# Fitting an antibody to a MerR-type helix-turn-helix protein

A surface that mixes lysines, arginine and glutamates with leucines poses a chemical problem: a binder must cover the greasy side chains without leaving charged ones buried and unpaired. Here that surface spans helices and a short loop of an HTH merR-type domain-containing protein from Eubacteriales, and the binder is an antibody Fv.

Target sequence: MNREEIILRYQLSEDLLDAYLALGFQENNREDLELWMTLKQIGFDQNEMKTYMLLSKQAERTQGCRLKMLQKQRVKLLDEIHRGQACLDKVDYLKHMLQKERQLG

Starting design: VH: QVQLVESGGGVVQPGRSLRLSCAASGFTFSKYEMHWVRQAPGKGLEWVALISANARQKYYADSVKGRFTISRDNSKNTVYLQVNTLRAEDTALYYCARVLGPYGTMTDLALAYWGQGTLVTVSS VL: QSVLTQPPSVSAAPGQMVTISCSGSSSILGNLGVSWYQHLPGTAPKLLIYDDDKRPSGIPDRFSGSKSGTSVTLGITGLQTGDEADYYCGTDDVGRPTWVFGGGTKLTVL

Folding the sequences together gives this model.
Amino acid sequence: MNREEIILRYQLSEDLLDAYLALGFQENNREDLELWMTLKQIGFDQNEMKTYMLLSKQAERTQGCRLKMLQKQRVKLLDEIHRGQACLDKVDYLKHMLQKERQLG
Amino acid sequence: QVQLVESGGGVVQPGRSLRLSCAASGFTFSKYEMHWVRQAPGKGLEWVALISANARQKYYADSVKGRFTISRDNSKNTVYLQVNTLRAEDTALYYCARVLGPYGTMTDLALAYWGQGTLVTVSS
Amino acid sequence: QSVLTQPPSVSAAPGQMVTISCSGSSSILGNLGVSWYQHLPGTAPKLLIYDDDKRPSGIPDRFSGSKSGTSVTLGITGLQTGDEADYYCGTDDVGRPTWVFGGGTKLTVL
Repeated sequence: MNREEIILRYQLSEDLLDAYLALGFQENNREDLELWMTLKQIGFDQNEMKTYMLLSKQAERTQGCRLKMLQKQRVKLLDEIHRGQACLDKVDYLKHMLQKERQLG
Repeated sequence: QVQLVESGGGVVQPGRSLRLSCAASGFTFSKYEMHWVRQAPGKGLEWVALISANARQKYYADSVKGRFTISRDNSKNTVYLQVNTLRAEDTALYYCARVLGPYGTMTDLALAYWGQGTLVTVSS
Repeated sequence: QSVLTQPPSVSAAPGQMVTISCSGSSSILGNLGVSWYQHLPGTAPKLLIYDDDKRPSGIPDRFSGSKSGTSVTLGITGLQTGDEADYYCGTDDVGRPTWVFGGGTKLTVL
């Protein structure tokens, strides 16, 4: 695949593809590209993505470090879910107050 | 209790070799990455080498790459450092260190347990 | 490529507080934890702090760690004469991969 095809297939920005290549990873490695995109999708910033990829090259030695990075991200995502739920509660309250206002008034 | 005991240091001439050993006890040795760290007189700590728990991964500081070889024998609970082509700047107290937790856990790579060191002096 | 920079020395009186900084590039200090080591004369180095701010069992809470971006700090409160030692930050440099230490900071308790 050429550069344009990779960008379209994996929905990468040019900056993200350049960062991936600068680490020494190959354009034709589907497994590595899919990992790179998954790290982006779960909310890693670019430095976290680079760190995780470099750790993965060290095989089992860094499994514990990679698990810790993923657990930290899991906690962040759970916090975002809880905040979203709190915001939904506030939306529902305001909708209820509007409905009550129409009925009484 | 975790115990690490280094040995094999001594006074040697430049260009010679030594084999340093670190005998481990009080933990499941085969589950832990091991390191060598040295301190030259009047200097700070310098990381030298590491070997993963299963010995498949070995890494070295640039200052020793090509001259030093780390190895381990999990049946003897011992990690080794073969130090070849010794130079005056290799004079140091050599420490063996173990990482905080066993491989495959959500632990840190910090160097939690250390031996007392073995002295290598390279002198003509 | 990665270098961890520490001040060469710090000093304070018994009972006071000091901080020791450790700085480096984001590529080394980014996502892996920083650890701190105390090296008392004539003894083996001792782990004080791991994963930026966690204390191993047996380390008193007057030792603390923090990390903000690429700025990493060891704090020591209630200084005692026995705290006079060399202090090192360290981390795994994932790019090489090598372990790296800072140059060390000599703490003098006056």

Every structure and binding change below is a computational prediction, not an observation. HC and LC mark the antibody's heavy and light chains, each numbered sequentially; residues without either label belong to the target. Each mutant is made from, and compared with, the baseline, meaning the best design so far.

## HC L109I with LC D92K and V94L

HC Leu109 packs against Cys65, LC Asp92 forms a salt bridge with Arg61, and LC Val94 rests on Leu54 and Leu55. Are these edits a good or bad idea for binding?

Prediction: A bad idea; binding drops sharply. No reliable pose emerges. Putting lysine beside Arg61 plausibly turns attraction into repulsion, though the other edits may contribute.

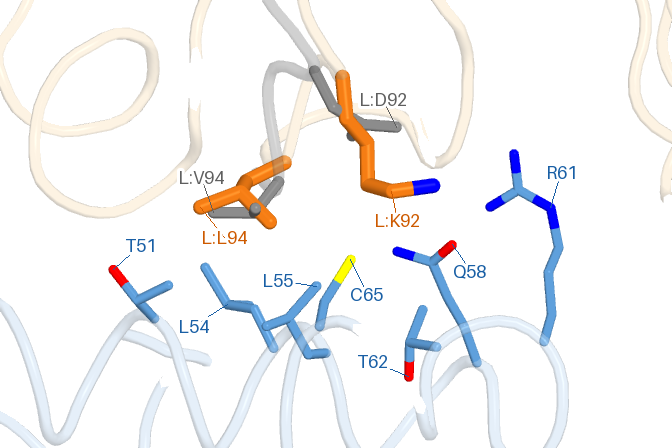
LC V94L and D92K near Leu54, Leu55 and Arg61, with old side chains gray, new ones orange and target residues blue. These views use one predicted model apiece and draw its polar contacts as dashes; a bond that most other predictions lack is treated as absent in the text.

## HC Q57E and L109I with LC D92P and V94I

HC Gln57 lies against Arg61, while HC Leu109, LC Asp92 and LC Val94 hold the contacts just described. Would this mutant bind better or worse than the baseline?

Prediction: Worse. Its placement is uncertain. Proline cannot form a salt bridge with Arg61, which is one possible cause among four edits.

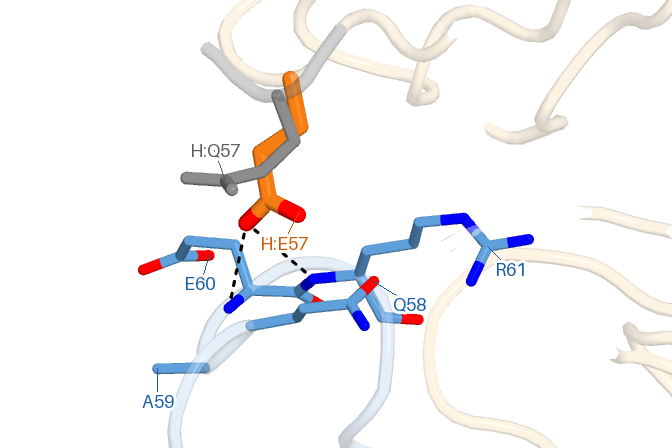
HC Q57E beside Gln58, Ala59, Glu60 and Arg61.

## HC Y59R

HC Tyr59, in CDR-H2, packs against Arg61. How does arginine rate as a replacement?

Prediction: Neutral, most likely. It only grazes Gln58, but HC Tyr103 and Gly104 gain hydrogen bonds to Gln63, perhaps offsetting the lost packing.

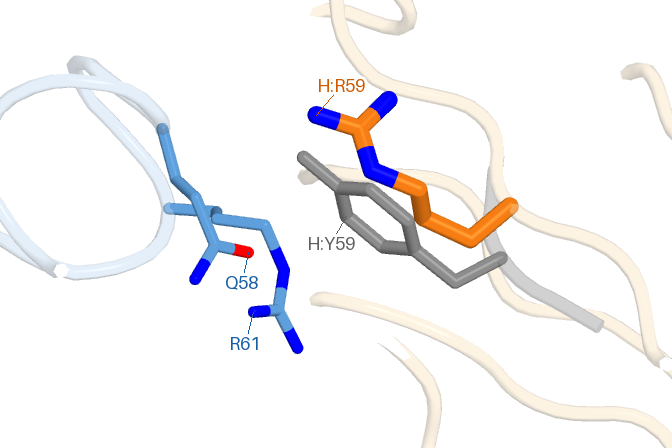
HC Y59R near Gln58 and Arg61.

## LC G30Y

LC Gly30, in CDR-L1, just brushes Asn47. True or false: tyrosine here would favor binding?

Prediction: False; binding is about the same. The ring also only brushes Asn47, so its bulk apparently finds little to cover.

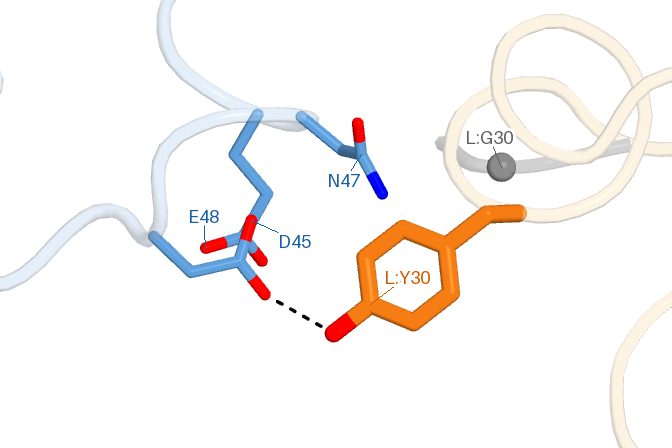
LC G30Y near Asp45, Asn47 and Glu48.

## HC N54S and Q57E with LC G95E

HC Asn54 hardly reaches Glu60, HC Gln57 packs against Arg61, and LC Gly95 skims Leu54. Is binding increased, decreased or unchanged?

Prediction: Increased, and this mutant becomes the baseline. HC Ser54 hydrogen-bonds to Glu60 through both backbone and side chain, and HC Ser52 and Ala53 add further bonds to it. HC Glu57 bonds to the backbone of Ala59, Glu60 and Arg61, while LC Glu95 packs on Leu54.

Backbone NH groups are good partners for a carboxylate, which may outweigh the closeness of HC Glu57 to the like-charged Glu60. The edits share the credit.

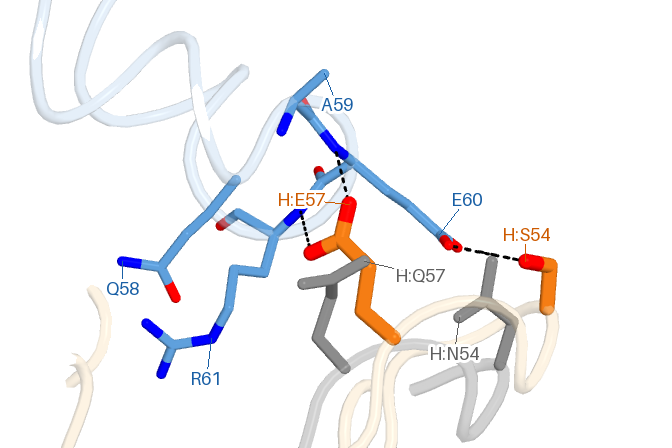
HC Q57E and N54S beside Gln58, Ala59, Glu60 and Arg61.

## HC S54K and T107Y with LC D51E and D92E

HC Ser54 bonds to Glu60, and HC Thr107 grazes Gly64, Cys65 and Lys68. LC Asp51 and Asp92 pair with Lys68 and Arg61, respectively. Good idea or bad?

Prediction: Bad; binding drops. Both salt bridges survive, and HC Tyr107 only skims Lys68. HC Lys54 keeps the backbone bond to Glu60 but not the side-chain one, and CDR-H3 loses its bonds to Gln63. These losses may explain the decline.

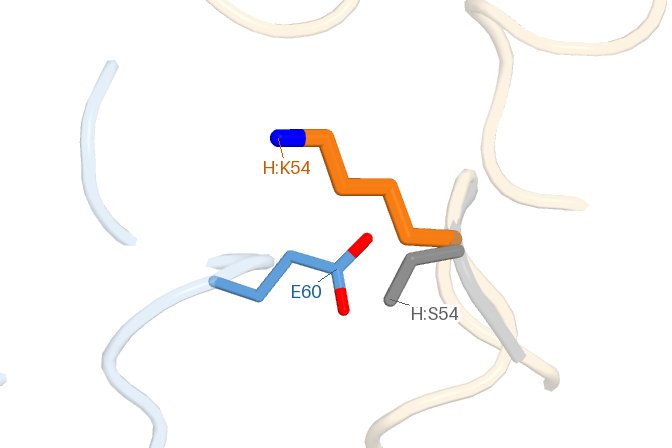
HC S54K beside Glu60.

## HC E33F, S54I and Y59Q with LC E95W

HC Glu33 forms a salt bridge with Arg61, HC Ser54 bonds to Glu60, HC Tyr59 packs on Gln58 and Arg61, and LC Glu95 touches Leu54. Better or worse than the baseline?

Prediction: Far worse, with no dependable pose. Phenylalanine and isoleucine remove polar partners from Arg61 and Glu60, probably leaving those charges poorly satisfied.

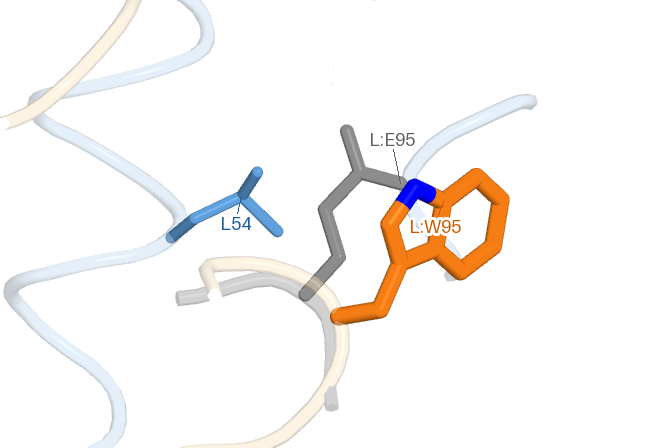
LC E95W near Leu54, with the mutant laid onto the earlier design's pose.

## HC Y59F and T107V with LC N31T and L32F

HC Tyr59 covers Gln58 and Arg61, and HC Thr107 has only glancing contacts. LC Asn31 hydrogen-bonds to Thr51, and LC Leu32 packs on Leu55 and Cys65. How do these edits rate?

Prediction: Very harmful, most likely. Both phenylalanines keep the old packing partners, but LC Thr31 loses the Thr51 bond and HC Val107 has no stable contact. HC Leu109 leaves Cys65, and LC Glu95 leaves Leu54. Several small losses may add up.

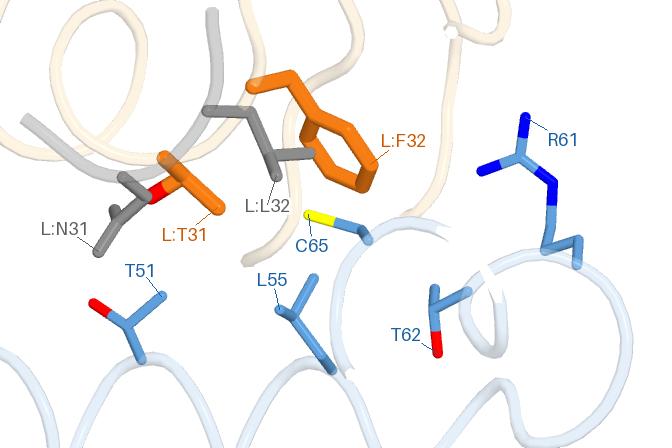
LC L32F and N31T near Thr51, Leu55 and Cys65.

## HC Y103P

HC Tyr103, in CDR-H3, packs on Glu60 and Gln63 and hydrogen-bonds to the latter. True or false: proline would favor binding?

Prediction: False; binding holds steady. Proline scarcely reaches either residue, which suggests that the tyrosine's contacts are dispensable.

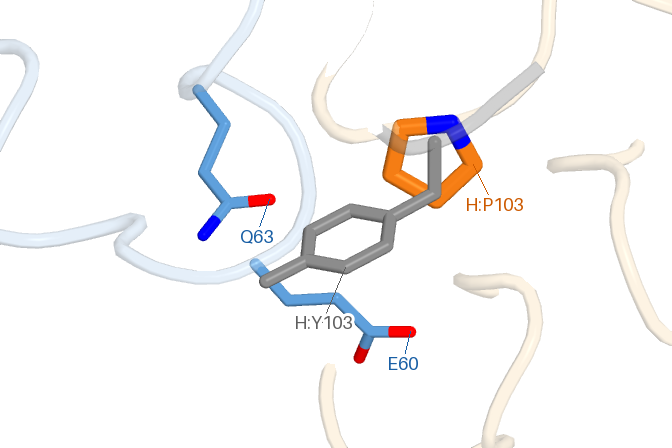
HC Y103P near Glu60 and Gln63.

## LC P97E

LC Pro97, in CDR-L3, rests against Gln58. Does binding rise, fall or stay unchanged?

Prediction: It rises, and the edit joins the baseline. Glutamate still packs on Gln58, while HC Leu109 loses touch with Arg61, so the contacts do not explain the gain. Attraction to nearby Lys57 is one possibility, though no salt bridge appears.

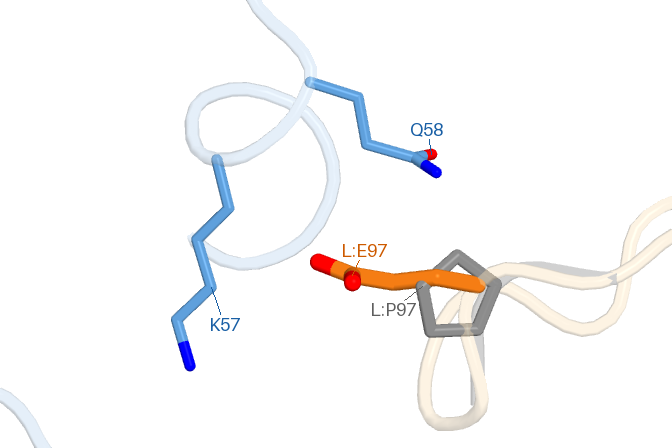
LC P97E near Lys57 and Gln58.

## HC T105W with LC D92Q and E97Y

HC Thr105 skims Gly64, LC Asp92 pairs with Arg61, and LC Glu97 packs on Gln58. Good idea or bad?

Prediction: Bad; binding weakens. HC Trp105 still only skims Gly64, and LC Tyr97 packs on Lys57 and Gln58. LC Gln92 offers Arg61 a hydrogen bond in place of the salt bridge. Removing two negative charges near basic residues may cost more than the added packing returns.

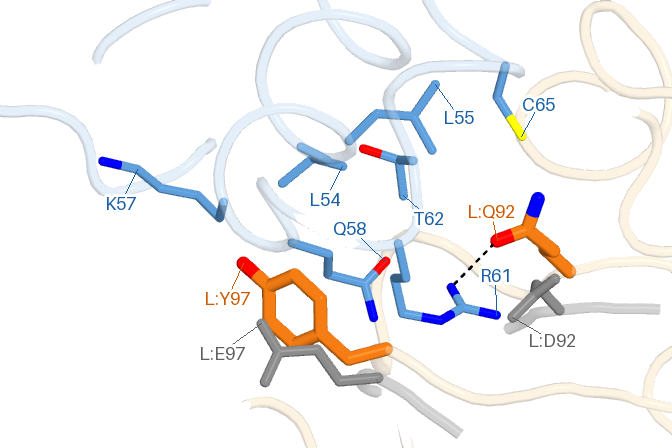
LC E97Y and D92Q near Lys57, Gln58 and Arg61.

## HC E57Q

HC Glu57 packs on Gln58 and Glu60, close to the latter's charge, and bonds to the backbone from Ala59 to Arg61. Would its neutral amide counterpart bind better or worse?

Prediction: Worse. Glutamine keeps only the Glu60 packing. HC Ala53 also loses its bond to Glu60, and HC Tyr103 its bond to Gln63. This single edit suggests that the carboxylate's backbone bonds are worth more than any repulsion costs.

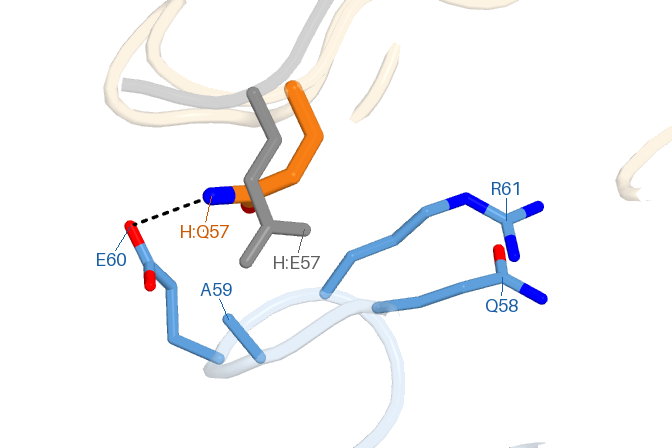
HC E57Q beside Gln58, Ala59, Glu60 and Arg61.

## HC L50D, S54K, Y59L and T105K

HC Leu50 and Tyr59 pack on Arg61, the tyrosine also on Gln58. HC Ser54 bonds to Glu60, and HC Thr105 grazes Gly64. How does this combination rate?

Prediction: Harmful, most likely. HC Asp50 adds a salt bridge to Arg61, HC Leu59 keeps both packing partners, and HC Lys105 makes only faint contacts. Glu60, however, loses its bonds to the HC Ser54 hydroxyl and HC Ala53 backbone, which may outweigh the new bridge.

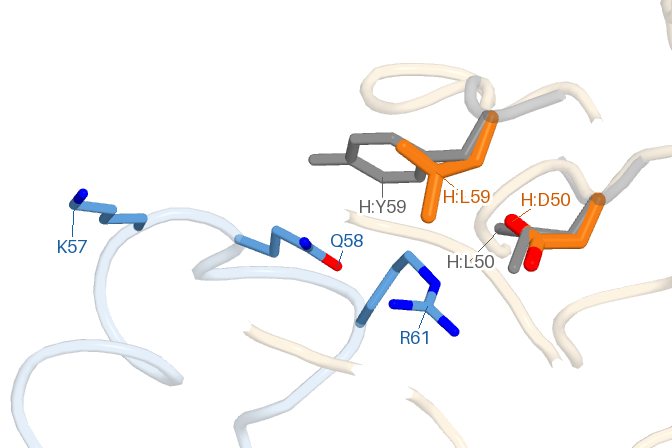
HC Y59L and L50D near Gln58 and Arg61.

## HC S52K, S54E and R56F with LC E95K

HC Ser52 and Ser54 hydrogen-bond to Glu60, which HC Arg56 just touches. LC Glu95 lies on Leu54. True or false: these edits would favor binding?

Prediction: False; they strongly disfavor it. No trustworthy pose is found. Long, charged side chains in place of both serines probably crowd Glu60, and HC Glu54 could also repel it.

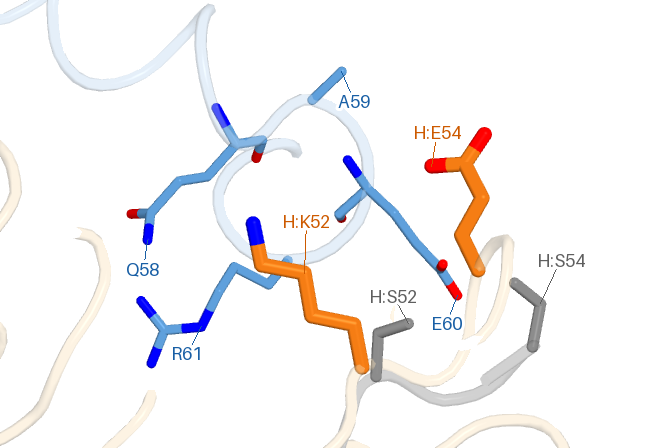
HC S52K and S54E near Glu60 and Arg61, with the mutant laid onto the earlier design's pose.

## HC S54G with LC E95R and E97P

HC Ser54 bonds to Glu60, while LC Glu95 and Glu97 pack on Leu54 and Gln58, respectively. Is binding increased, decreased or unchanged?

Prediction: Decreased. Both LC positions keep their packing, but HC Gly54 can offer Glu60 only a backbone bond. The missing hydroxyl, the reversal of the earlier LC P97E gain and a more positive CDR-L3 could each contribute.

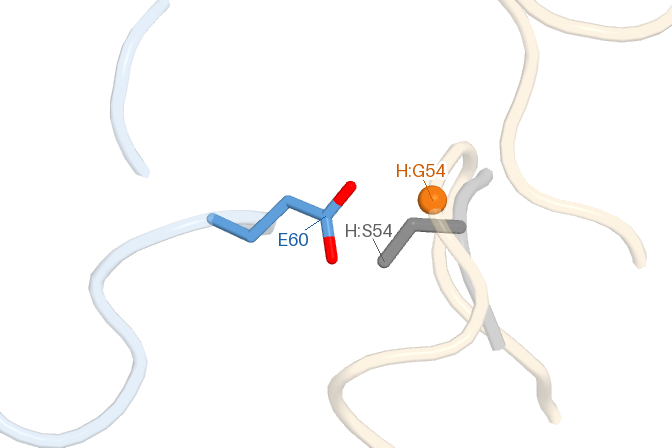
HC S54G beside Glu60.

## HC S54L, Y59R and T105I with LC E97G

HC Ser54 bonds to Glu60, HC Tyr59 covers Gln58 and Arg61, HC Thr105 skims Gly64, and LC Glu97 meets Gln58. Good idea or bad?

Prediction: Bad; binding falls steeply. HC Leu54 lacks the hydroxyl, HC Arg59 packs only on Gln58, HC Ile105 has no lasting contact, and LC Gly97 hardly reaches Gln58. HC Glu57 also loses its backbone bonds to Ala59 and Glu60, so a loosened hold on this stretch is a likely cause.

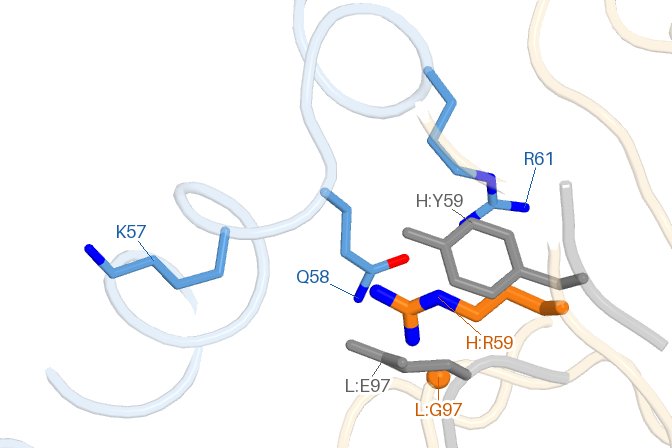
HC Y59R and LC E97G near Lys57, Gln58 and Arg61.

## HC G104D

HC Gly104 lightly touches Gln63. Would the aspartate mutant bind the target more or less tightly than the baseline?

Prediction: Neither; about the same. The aspartate only grazes Gln63 and Leu67. HC Arg56 gains a salt bridge to Glu60 as HC Tyr103 loses its Gln63 bond, and the two changes may cancel.

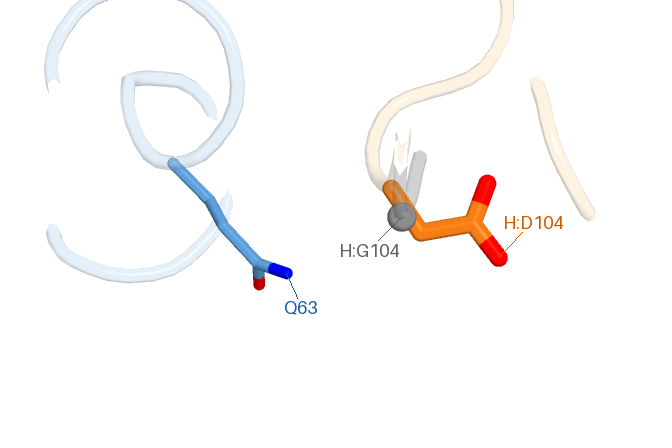
HC G104D near Gln63.

## HC Y103Q with LC I28H, N31V and G33P

HC Tyr103 contacts Glu60 and Gln63, and LC Asn31 bonds to Thr51. LC Ile28 and Gly33 make no consistent contact with the target. How do these edits rate?

Prediction: Beneficial, most likely, and all are kept. LC His28 packs on Lys50, Thr51 and Leu54 and supplies its own hydrogen bond to Thr51. LC Val31 packs on Asn47, Glu48, Thr51 and Met69, and LC Ser27 now bonds to Asn47. HC Gln103 bonds to the Glu60 backbone.

Cys65 loses its packing with HC Leu109 and LC Leu32, and LC Pro33 only brushes it. Broader coverage of the helix by CDR-L1 plausibly drives the gain, though no edit is tested alone.

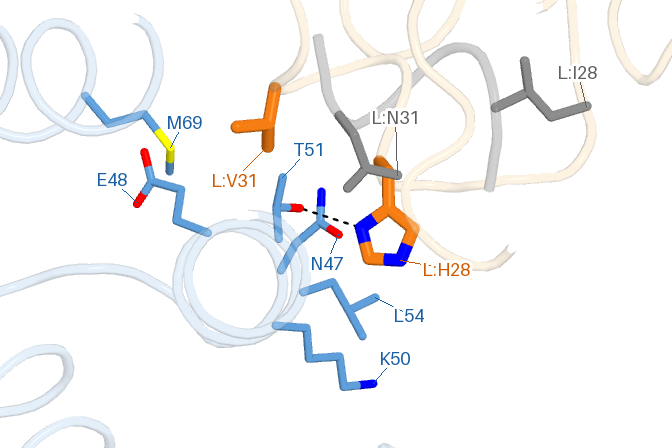
LC N31V and I28H near Asn47, Glu48, Lys50, Thr51, Leu54 and Met69.

## What this target wants from a binder

The best design overall carries HC N54S, Q57E and Y103Q with LC I28H, N31V, G33P, G95E and P97E. It is predicted to bind far better than the starting design, and its modelled interface is moderately confident.

Final design: VH: QVQLVESGGGVVQPGRSLRLSCAASGFTFSKYEMHWVRQAPGKGLEWVALISASAREKYYADSVKGRFTISRDNSKNTVYLQVNTLRAEDTALYYCARVLGPQGTMTDLALAYWGQGTLVTVSS VL: QSVLTQPPSVSAAPGQMVTISCSGSSSHLGVLPVSWYQHLPGTAPKLLIYDDDKRPSGIPDRFSGSKSGTSVTLGITGLQTGDEADYYCGTDDVERETWVFGGGTKLTVL

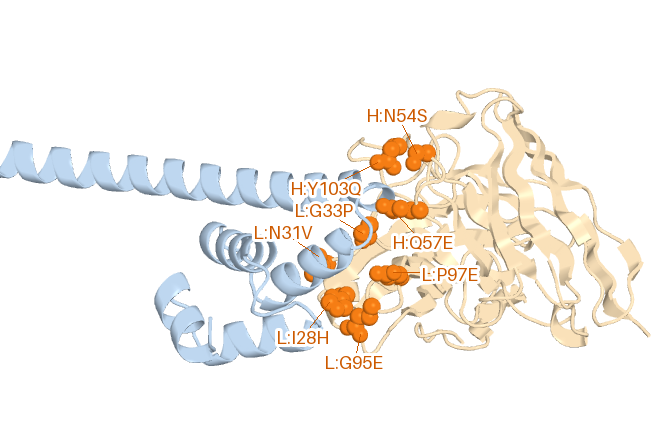
The whole final complex, with the target pale blue, the binder pale orange and side chains that differ from the start as orange spheres.

The predictions favor small hydrogen-bond donors around Glu60, as HC Ser52 and Ser54 provide, and a carboxylate at HC position 57 to engage the backbone from Ala59 to Arg61. They also favor glutamate at LC position 97, beside Gln58. These two glutamates have the clearest support, since each is tested by a single edit.

In the favored design, Arg61 pairs with HC Glu33 and LC Asp92 while HC Leu50, Tyr59 and Leu109 pack around it, and Lys68 pairs with LC Asp51. Nonpolar side chains cover the helices: LC Val31 by Thr51 and Met69, LC Leu32 and Val94 around Leu55, and HC Met106 by Leu67. LC His28 combines packing with a hydrogen bond to Thr51.

The predictions argue against removing Arg61's acidic partners or replacing the serines beside Glu60, although that evidence comes from combined edits. Adding bulk or charge at glancing positions, such as LC Gly30 and HC Gly104, brings no predicted gain.